# Side-chain replacements in a minibinder against a family 2 glycosyl transferase

The target is a family 2 glycosyl transferase from Nocardiaceae.

Target sequence, possibly a single domain: MADRRPPEHVTVVIPVRNGLTYLREQLKALAAQDYSGDWDVIVSDNGSSDGLAEYLRSAEVPGGLDVNHVDSSAKAGATYARNVGVQAARGDFLAFTDSDDLVRTDWLRELVDTATTADLVTGTVDVSVINDPEVVEWRPMPAADAGWAVRDWYPAAIGTSMGVWRDVHDAIGGFDETYTHGGDDNDYAWRCQIAGYSLVHSPAAVVDYRLRDNYRDLWKQTYSYGRAAVTNYATYRPHGLSGYNHPWLLPFMILTLAVRNPLLPRSITRLSTGRWIFYTAHEAGKMRESIARRIMCV

Starting binder sequence: SEFKAILEDFVEILNLLTDNIGEHWDLQEKQGSNGKYRKKYGKKMKKLRKRAKRYAKEKIKKLKKALKYMKENGLTIKDAFETLA

Here is the predicted structure of the unmutated complex.
């Protein structure tokens, strides 16, 4: 366990690309934080065309919030946006959240409270507050105190509720900018832990997480996560990361998806279309990336 | 009919197998890093994997029975779907 003094200054870094609509509400939630230390916000703009820079200069930005715009349009991707944001940040502790979620009033304080015993902190998401109950059903979610993991491997982190000391960020070289499909927060957390840094889960550092609320976006996101899972596996199998499923289960998983497809009557399938998409797209993304890399990732 | 009963036995075990796989999948998503949940859900998933092996064997047995009946009675896959409909 790390033993650290409270941060002297915290910088919250938010990667954004065409996210102004949701960012307005996220900045209001940030302005309402009960954290009493010195802190600021960097909005790292990854090539927005929705008026983001103009908004951030406007009187519509919540009063009293120290927020600055940073241009990260030179390279596409949230990882690059986060790294550029950190380069512009003055904090000795760095907090990350996404533009389309809502931090709770005590989110920053809870992250910082945990930071004195941790090198890397990851919080929790709650999907039940800002999402339609039907959409929530599409994705099984761990309990608030369950933490994050990829099977029997090092604990993982979630990028929308994460904090790290600057010296740790610098020591591991930041986020890996080759990640473009997700899995970058897993990679980040695992590189910290393999290097000997601690990760502590903060169940109280809660972000209200916005789920994809339509089948097309759900498929796209989950397919990308399937691809990222293979990228994670390829990188970390030499370090002991096993595959995601027992191999003999694969035929039965395929059978289950085939039998329960949404083109059949609901009385036969007994599986929502959204849940079917969640599992099918993930496995399809894994297959696509496994073929591209010529590896077997089940 | 006798044919319908044979087919319904196969469909039943298929549903049991696929429900079992679905439950295992959901637990994988929920497991997390906390040792409490990893132990609890890991134990449950191990039981589900053992049960899936049993259901898979029963699935094969019931499928063979249906196929044998179809061969002996000149019935086709189309006949099977119509019987279940």
């Amino acid at each position: 366990m790390a033993d650290r003094r409270p941060p002297e200054h915290v910088t919250v870094v938010i990667p954004v690309r065409n996210g102004l609509t949701y960012l307005r509400e996220q900045l209001k939630a940030l302005a309402a934080q009960d954290y009493s230390g010195d802190w600021d916000v960097i909005v790292s703009d990854n090539g927005s065309s929705d008026g983001l820079a103009e908004y951030l200069r406007s009187a519509e930005v919540p009063g009293g919030l120290d927020v600055n715009h940073v241009d990260s349009s030179a390279k596409a991707g949230a990882t690059y946006a986060r790294n550029v944001g950190v380069q512009a940040a003055r904090g000795d502790f760095l907090a990350f959240t996404d533009s389309d979620d809502l931090v709770r009033t005590d989110w920053l304080r809870e992250l910082v409270d945990t930071a004195t015993t941790a090198d890397l902190v990851t919080g929790t998401v709650d999907v039940s507050v800002i999402n339609d109950p039907e959409v929530v059903e599409w994705r099984p979610m761990p309990a608030a105190d369950a933490g994050w993991a990829v099977r029997d491997w090092y604990p993982a982190a979630i990028g929308t509720s994460m904090g790290v000391w600057r010296d740790v960020h610098d020591a591991i070289g930041g986020f890996d900018e080759t990640y473009t499909h997700g899995g970058d927060d897993n990679d980040y957390a695992w590189r910290c832990q393999i290097a000997g840094y601690s990760l502590v889960h903060s169940p109280a550092a809660v972000v209200d997480y916005r789920l994809r609320d339509n089948y097309r976006d759900l498929w796209k996101q989950t397919y990308s996560y399937g691809r990222a899972a293979v990228t994670n596996y390829a990188t970390y199998r030499p370090h002991g990361l096993s595959g995601y499923n027992h191999p003999w289960l694969l035929p039965f998983m395929i059978l289950t998806l085939a039998v329960r497809n949404p083109l059949l009557p609901r009385s036969i399938t007994r599986l929502s279309t959204g849940r079917w998409i969640f599992y099918t797209a993930h496995e399809a993304g894994k297959m696509r990336e496994s073929i591209a890399r010529r590896i077997m990732c089940v | 009919s006798e044919f319908k009963a044979i087919l319904e036995d196969f469909v039943e075990i298929l549903n049991l197998l696929t429900d079992n796989i679905g439950e295992h999948w959901d637990l994988q998503e929920k497991q997390g890093s906390n040792g409490k949940y990893r132990k609890k859900y890991g134990k449950k998933m191990k039981k589900l994997r053992k049960r899936a092996k049993r259901y898979a064997k029963e699935k094969i047995k019931k499928l063979k029975k249906a196929l044998k009946y179809m061969k002996e009675n000149g019935l086709t896959i189309k006949d099977a779907f119509e019987t279940l409909a």

Every structure and outcome described here is computed, and none comes from measurement.

Step 1. Gly42Lys is predicted to strengthen binding. Glycine, in the binder's second helix, has no lasting contact with the target, whereas lysine forms a salt bridge with Asp152 in a target loop. This charge pairing probably explains the gain, although contacts elsewhere also change. The replacement is carried forward.

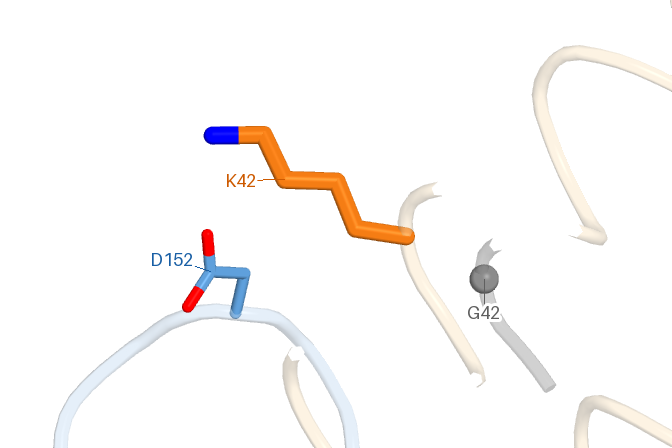
Gly42Lys beside target Asp152, with the old residue in gray, the new one in orange and the target in blue. Only one of the repeated predictions is pictured each time, with dashes for its possible hydrogen bonds; a bond that most other predictions lack is treated as absent in the text.

Step 2. Thr18Asn/Trp25Phe ranks far lower than the best design so far and is dropped. In the binder's first helix, Thr18 rests against target Thr256 and Val259, while Trp25 lies among target Met253, Thr256, Leu257 and Tyr279 and hydrogen-bonds to Glu283. The variant cannot be placed reliably, so its contacts are unknown. Phenylalanine lacks tryptophan's reach and ring NH, but either replacement could be responsible.

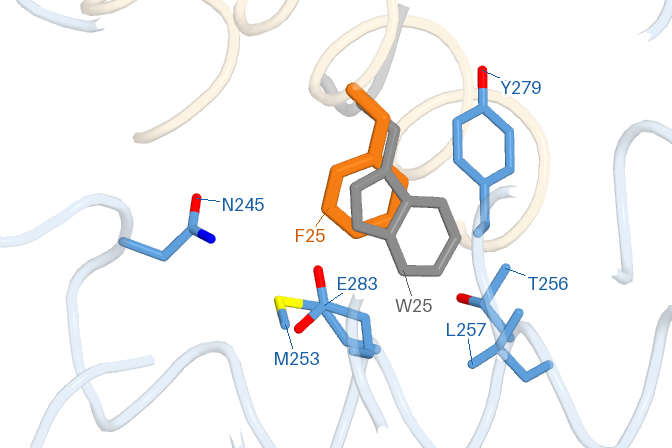
Trp25Phe, overlaid on the earlier design's pose, among target Met253, Leu257, Tyr279 and Glu283.

Step 3. Gly22Ile is expected to enhance affinity. The first-helix glycine only grazes target Tyr279, while isoleucine fits against target Thr256, Arg260 and Leu271. A branched hydrocarbon side chain plausibly fills space that glycine leaves empty, and it also suits a helix better. Ile22 joins Lys42 in the best design so far.

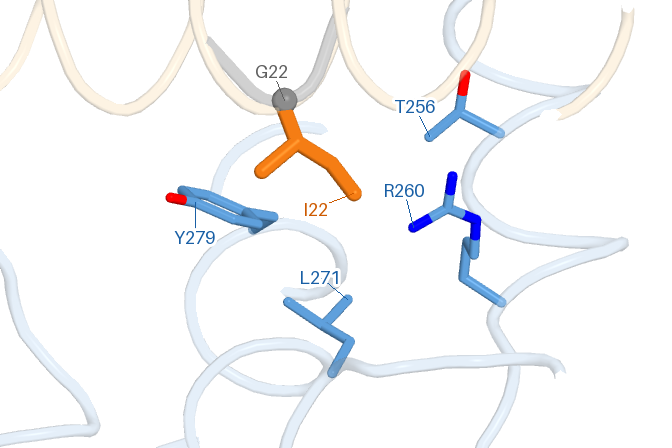
Gly22Ile with target Thr256, Arg260, Leu271 and Tyr279.

Step 4. Thr18Glu/Asp19Tyr is predicted to weaken binding greatly. On the first helix, Glu18 gains a salt bridge to target Arg260, but Tyr19 gives up aspartate's salt bridges to target Arg260 and Arg270 for packing and a hydrogen bond. Binder Leu14 also leaves target Leu255, and binder Ile22 leaves Arg260. Lost charge pairing or crowding could be the cause, and neither replacement is kept.

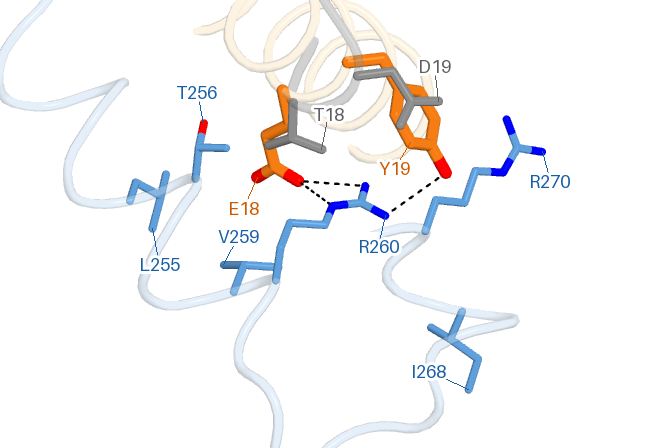
Thr18Glu/Asp19Tyr near target Thr256, Val259, Arg260 and Arg270.

Step 5. With Arg38Leu/Arg49Val, the design ranks much lower. Both positions lie in the second helix. Leucine cannot maintain Arg38's salt bridge to target Asp152, while valine settles against target Trp248 and Phe252, where Arg49 had only marginal contact with His246 and Trp248. The binder shifts, and its Leu17 loses target Phe252. The new hydrophobic contacts apparently fail to compensate, and both arginines stay.

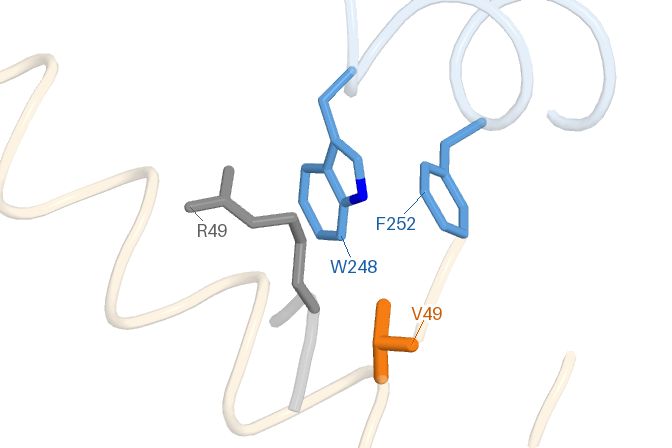
Arg49Val with target Trp248 and Phe252, the old binder overlaid on the new pose.

Step 6. Thr18Pro/Tyr41His is expected to reduce affinity sharply and is set aside. Proline still meets target Thr256 but loses threonine's contact with Val259 and hydrogen bond to Arg260. In the second helix, histidine loses only Tyr41's faint contact with target Arg151. Proline lacks a backbone NH and tends to distort helices, making it the likelier cause, though it is not tested alone.

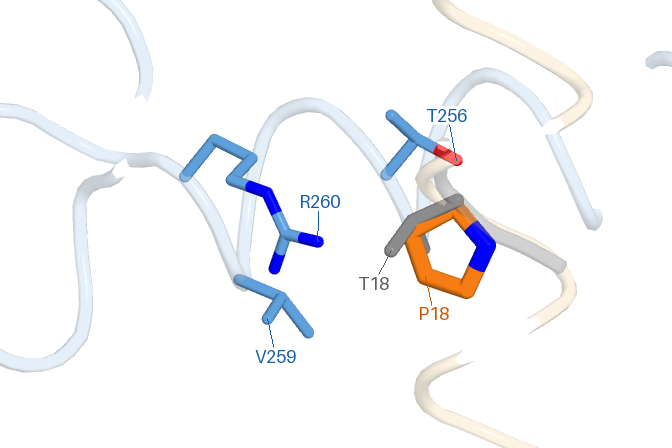
Thr18Pro with target Thr256, Val259 and Arg260.

Step 7. Lys30Thr/Arg49Phe ranks far lower, leaving the best design so far unchanged. At the end of the first helix, threonine keeps lysine's contact with target Pro140 and exchanges Pro142 for Met141. Binder Phe49 leans on target Trp248. As in step 5, the binder moves and its Leu17 parts from target Phe252. Hydrophobic packing at position 49 may draw the binder out of place, but the accompanying replacements leave this uncertain.

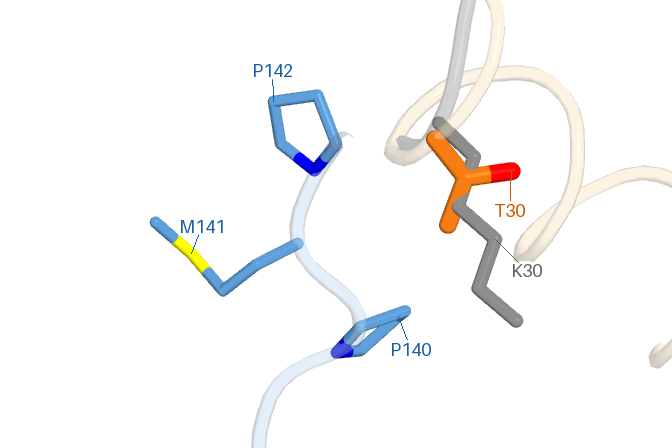
Lys30Thr beside target Pro140, Met141 and Pro142.

Step 8. For Tyr41Glu/Lys42Tyr, the prediction is much weaker binding, and the pair is discarded. Neither new side chain holds a stable contact with the target, and the salt bridge from binder Lys42 to target Asp152 disappears. That loss fits step 1, although adding a negative charge near this acidic residue may also contribute.

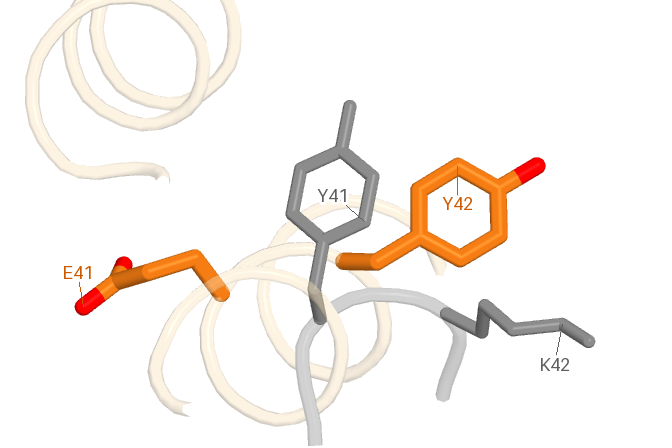
Tyr41Glu/Lys42Tyr, the old binder overlaid on the new pose, with no target residue near enough to draw.

Step 9. Arg49Thr/Lys59Leu ranks higher, and both second-helix replacements are carried forward. Threonine, like arginine, only skims target His246 and Trp248, and leucine makes less contact with target Leu255 than lysine did. These local contacts do not explain the gain. Farther away, binder Ile22 and Asp26 pick up target Tyr279, and binder Asn34 hydrogen-bonds to target His201. Neither replacement can be credited separately.

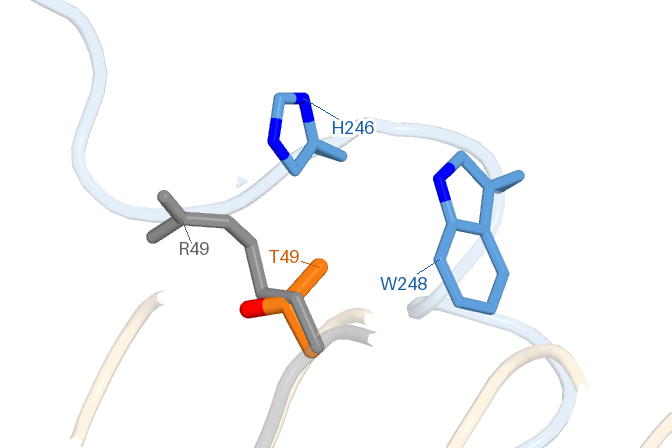
Arg49Thr with target His246 and Trp248.

Step 10. Tyr37Val leaves predicted affinity about the same and is not adopted. The second-helix tyrosine covers target Ala143, Asp145 and Ala146 and hydrogen-bonds to Asp145, whereas valine reaches only Ala146. The ring seems to contribute less than its contacts suggest. The distant contacts gained in step 9 also vanish, so they too may matter little.

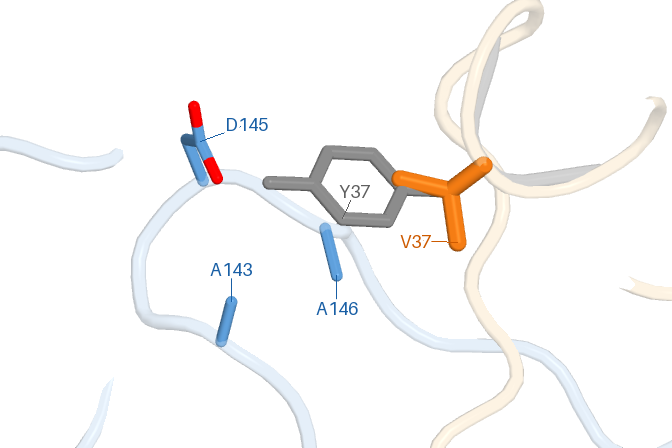
Tyr37Val against target Ala143, Asp145 and Ala146.

Step 11. Trp25Arg is predicted to weaken binding, so tryptophan stays. Arginine retains contact with target Tyr279, forms a salt bridge with Glu283 and hydrogen-bonds to His282, but loses tryptophan's packing against target Met253, Thr256 and Leu257. This single replacement suggests that covering the nonpolar surface of these target helices is worth more than an added charge pair.

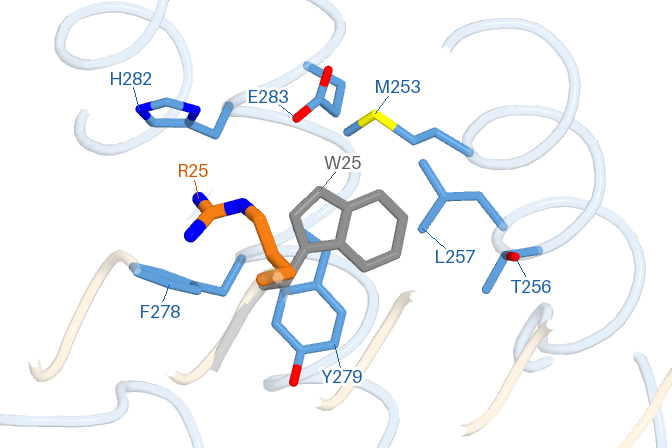
Trp25Arg among target Met253, Leu257, Tyr279, His282 and Glu283.

Step 12. Lys30His ranks about level with the best design so far. Both side chains lie against target Pro140, and histidine adds a hydrogen bond to the backbone of target Met141. Such a bond may merely replace one to water, or be offset by contacts lost elsewhere. Lysine is retained.

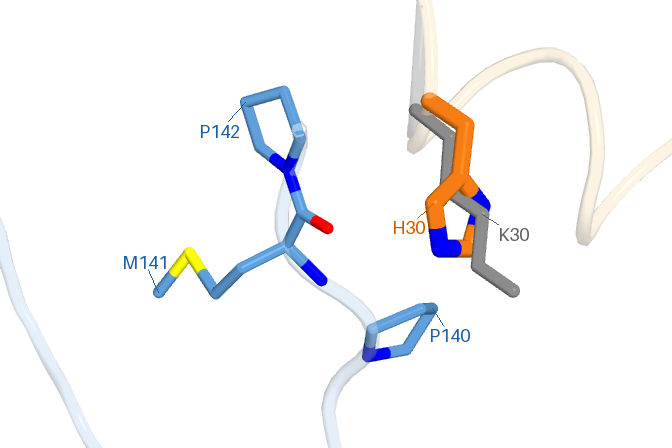
Lys30His beside target Pro140, Met141 and Pro142.

Step 13. Little change in affinity is expected from Thr18Ser. Serine loses threonine's contact with target Val259 but preserves the packing against Thr256 and the hydrogen bond to Arg260. A small hydroxyl-bearing side chain therefore appears sufficient, with the methyl group adding little. Threonine remains in place.

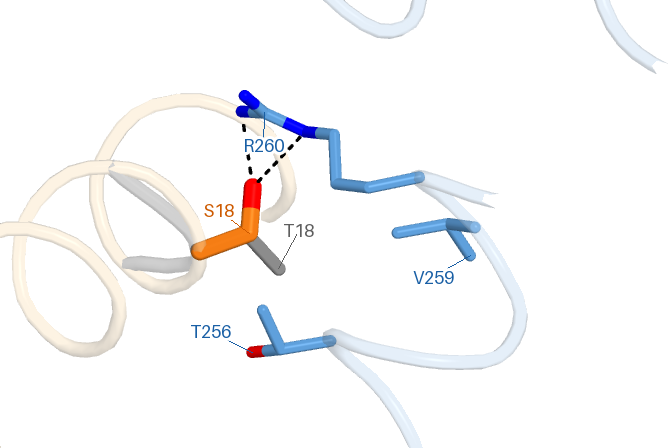
Thr18Ser with target Thr256, Val259 and Arg260.

Step 14. Thr18Tyr/His24Asn is expected to reduce affinity and is not kept. In the first helix, Asn24 preserves histidine's hydrogen bond to target Asn245. Tyr18 spreads over target Leu255, Thr256, Val259 and Arg260 but loses threonine's hydrogen bond. As in steps 4 and 6, binder Leu14, Asn15 and Ile22 lose contacts. The large ring may displace its neighbors, though an effect of Asn24 cannot be excluded.

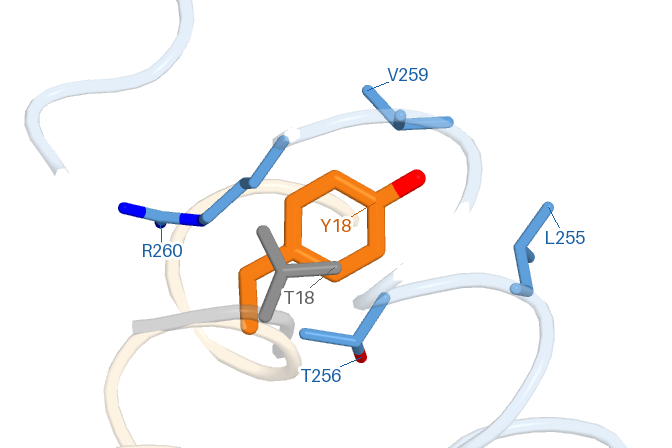
Thr18Tyr with target Leu255, Thr256, Val259 and Arg260.

The best design overall is that of step 9, which carries Gly22Ile/Gly42Lys/Arg49Thr/Lys59Leu. It ranks far higher than the start, and its interface is predicted with confidence.

Final binder sequence: SEFKAILEDFVEILNLLTDNIIEHWDLQEKQGSNGKYRKKYKKKMKKLTKRAKRYAKELIKKLKKALKYMKENGLTIKDAFETLA

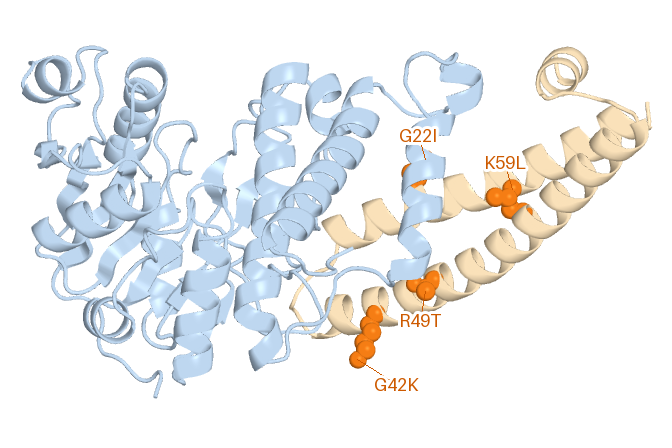
The whole final complex, with the target in pale blue, the binder in pale orange and the side chains of Gly22Ile/Gly42Lys/Arg49Thr/Lys59Leu as orange spheres.

The predictions favor a binder whose first helix brings hydrophobic side chains to the target's helical surface: isoleucine at 22 against target Thr256 and Leu271, and tryptophan at 25 against target Met253, Leu257 and Tyr279. Binder position 18 suits a small hydroxyl side chain, threonine or serine, beside target Arg260. Complementary charge is favored too, most clearly binder Lys42 opposite target Asp152. Paired replacements suggest, less firmly, keeping binder Arg38 for the same aspartate and binder Asp19 for target Arg260 and Arg270.

Elsewhere on the binder, Thr49 and Leu59 are favored together, while histidine at 30 and valine at 37 are tolerated. The predictions argue against arginine at 25 and glycine at 22 or 42. On the evidence of paired replacements only, they also discourage phenylalanine at 25, valine or phenylalanine at 49, and asparagine, glutamate, proline or tyrosine at 18.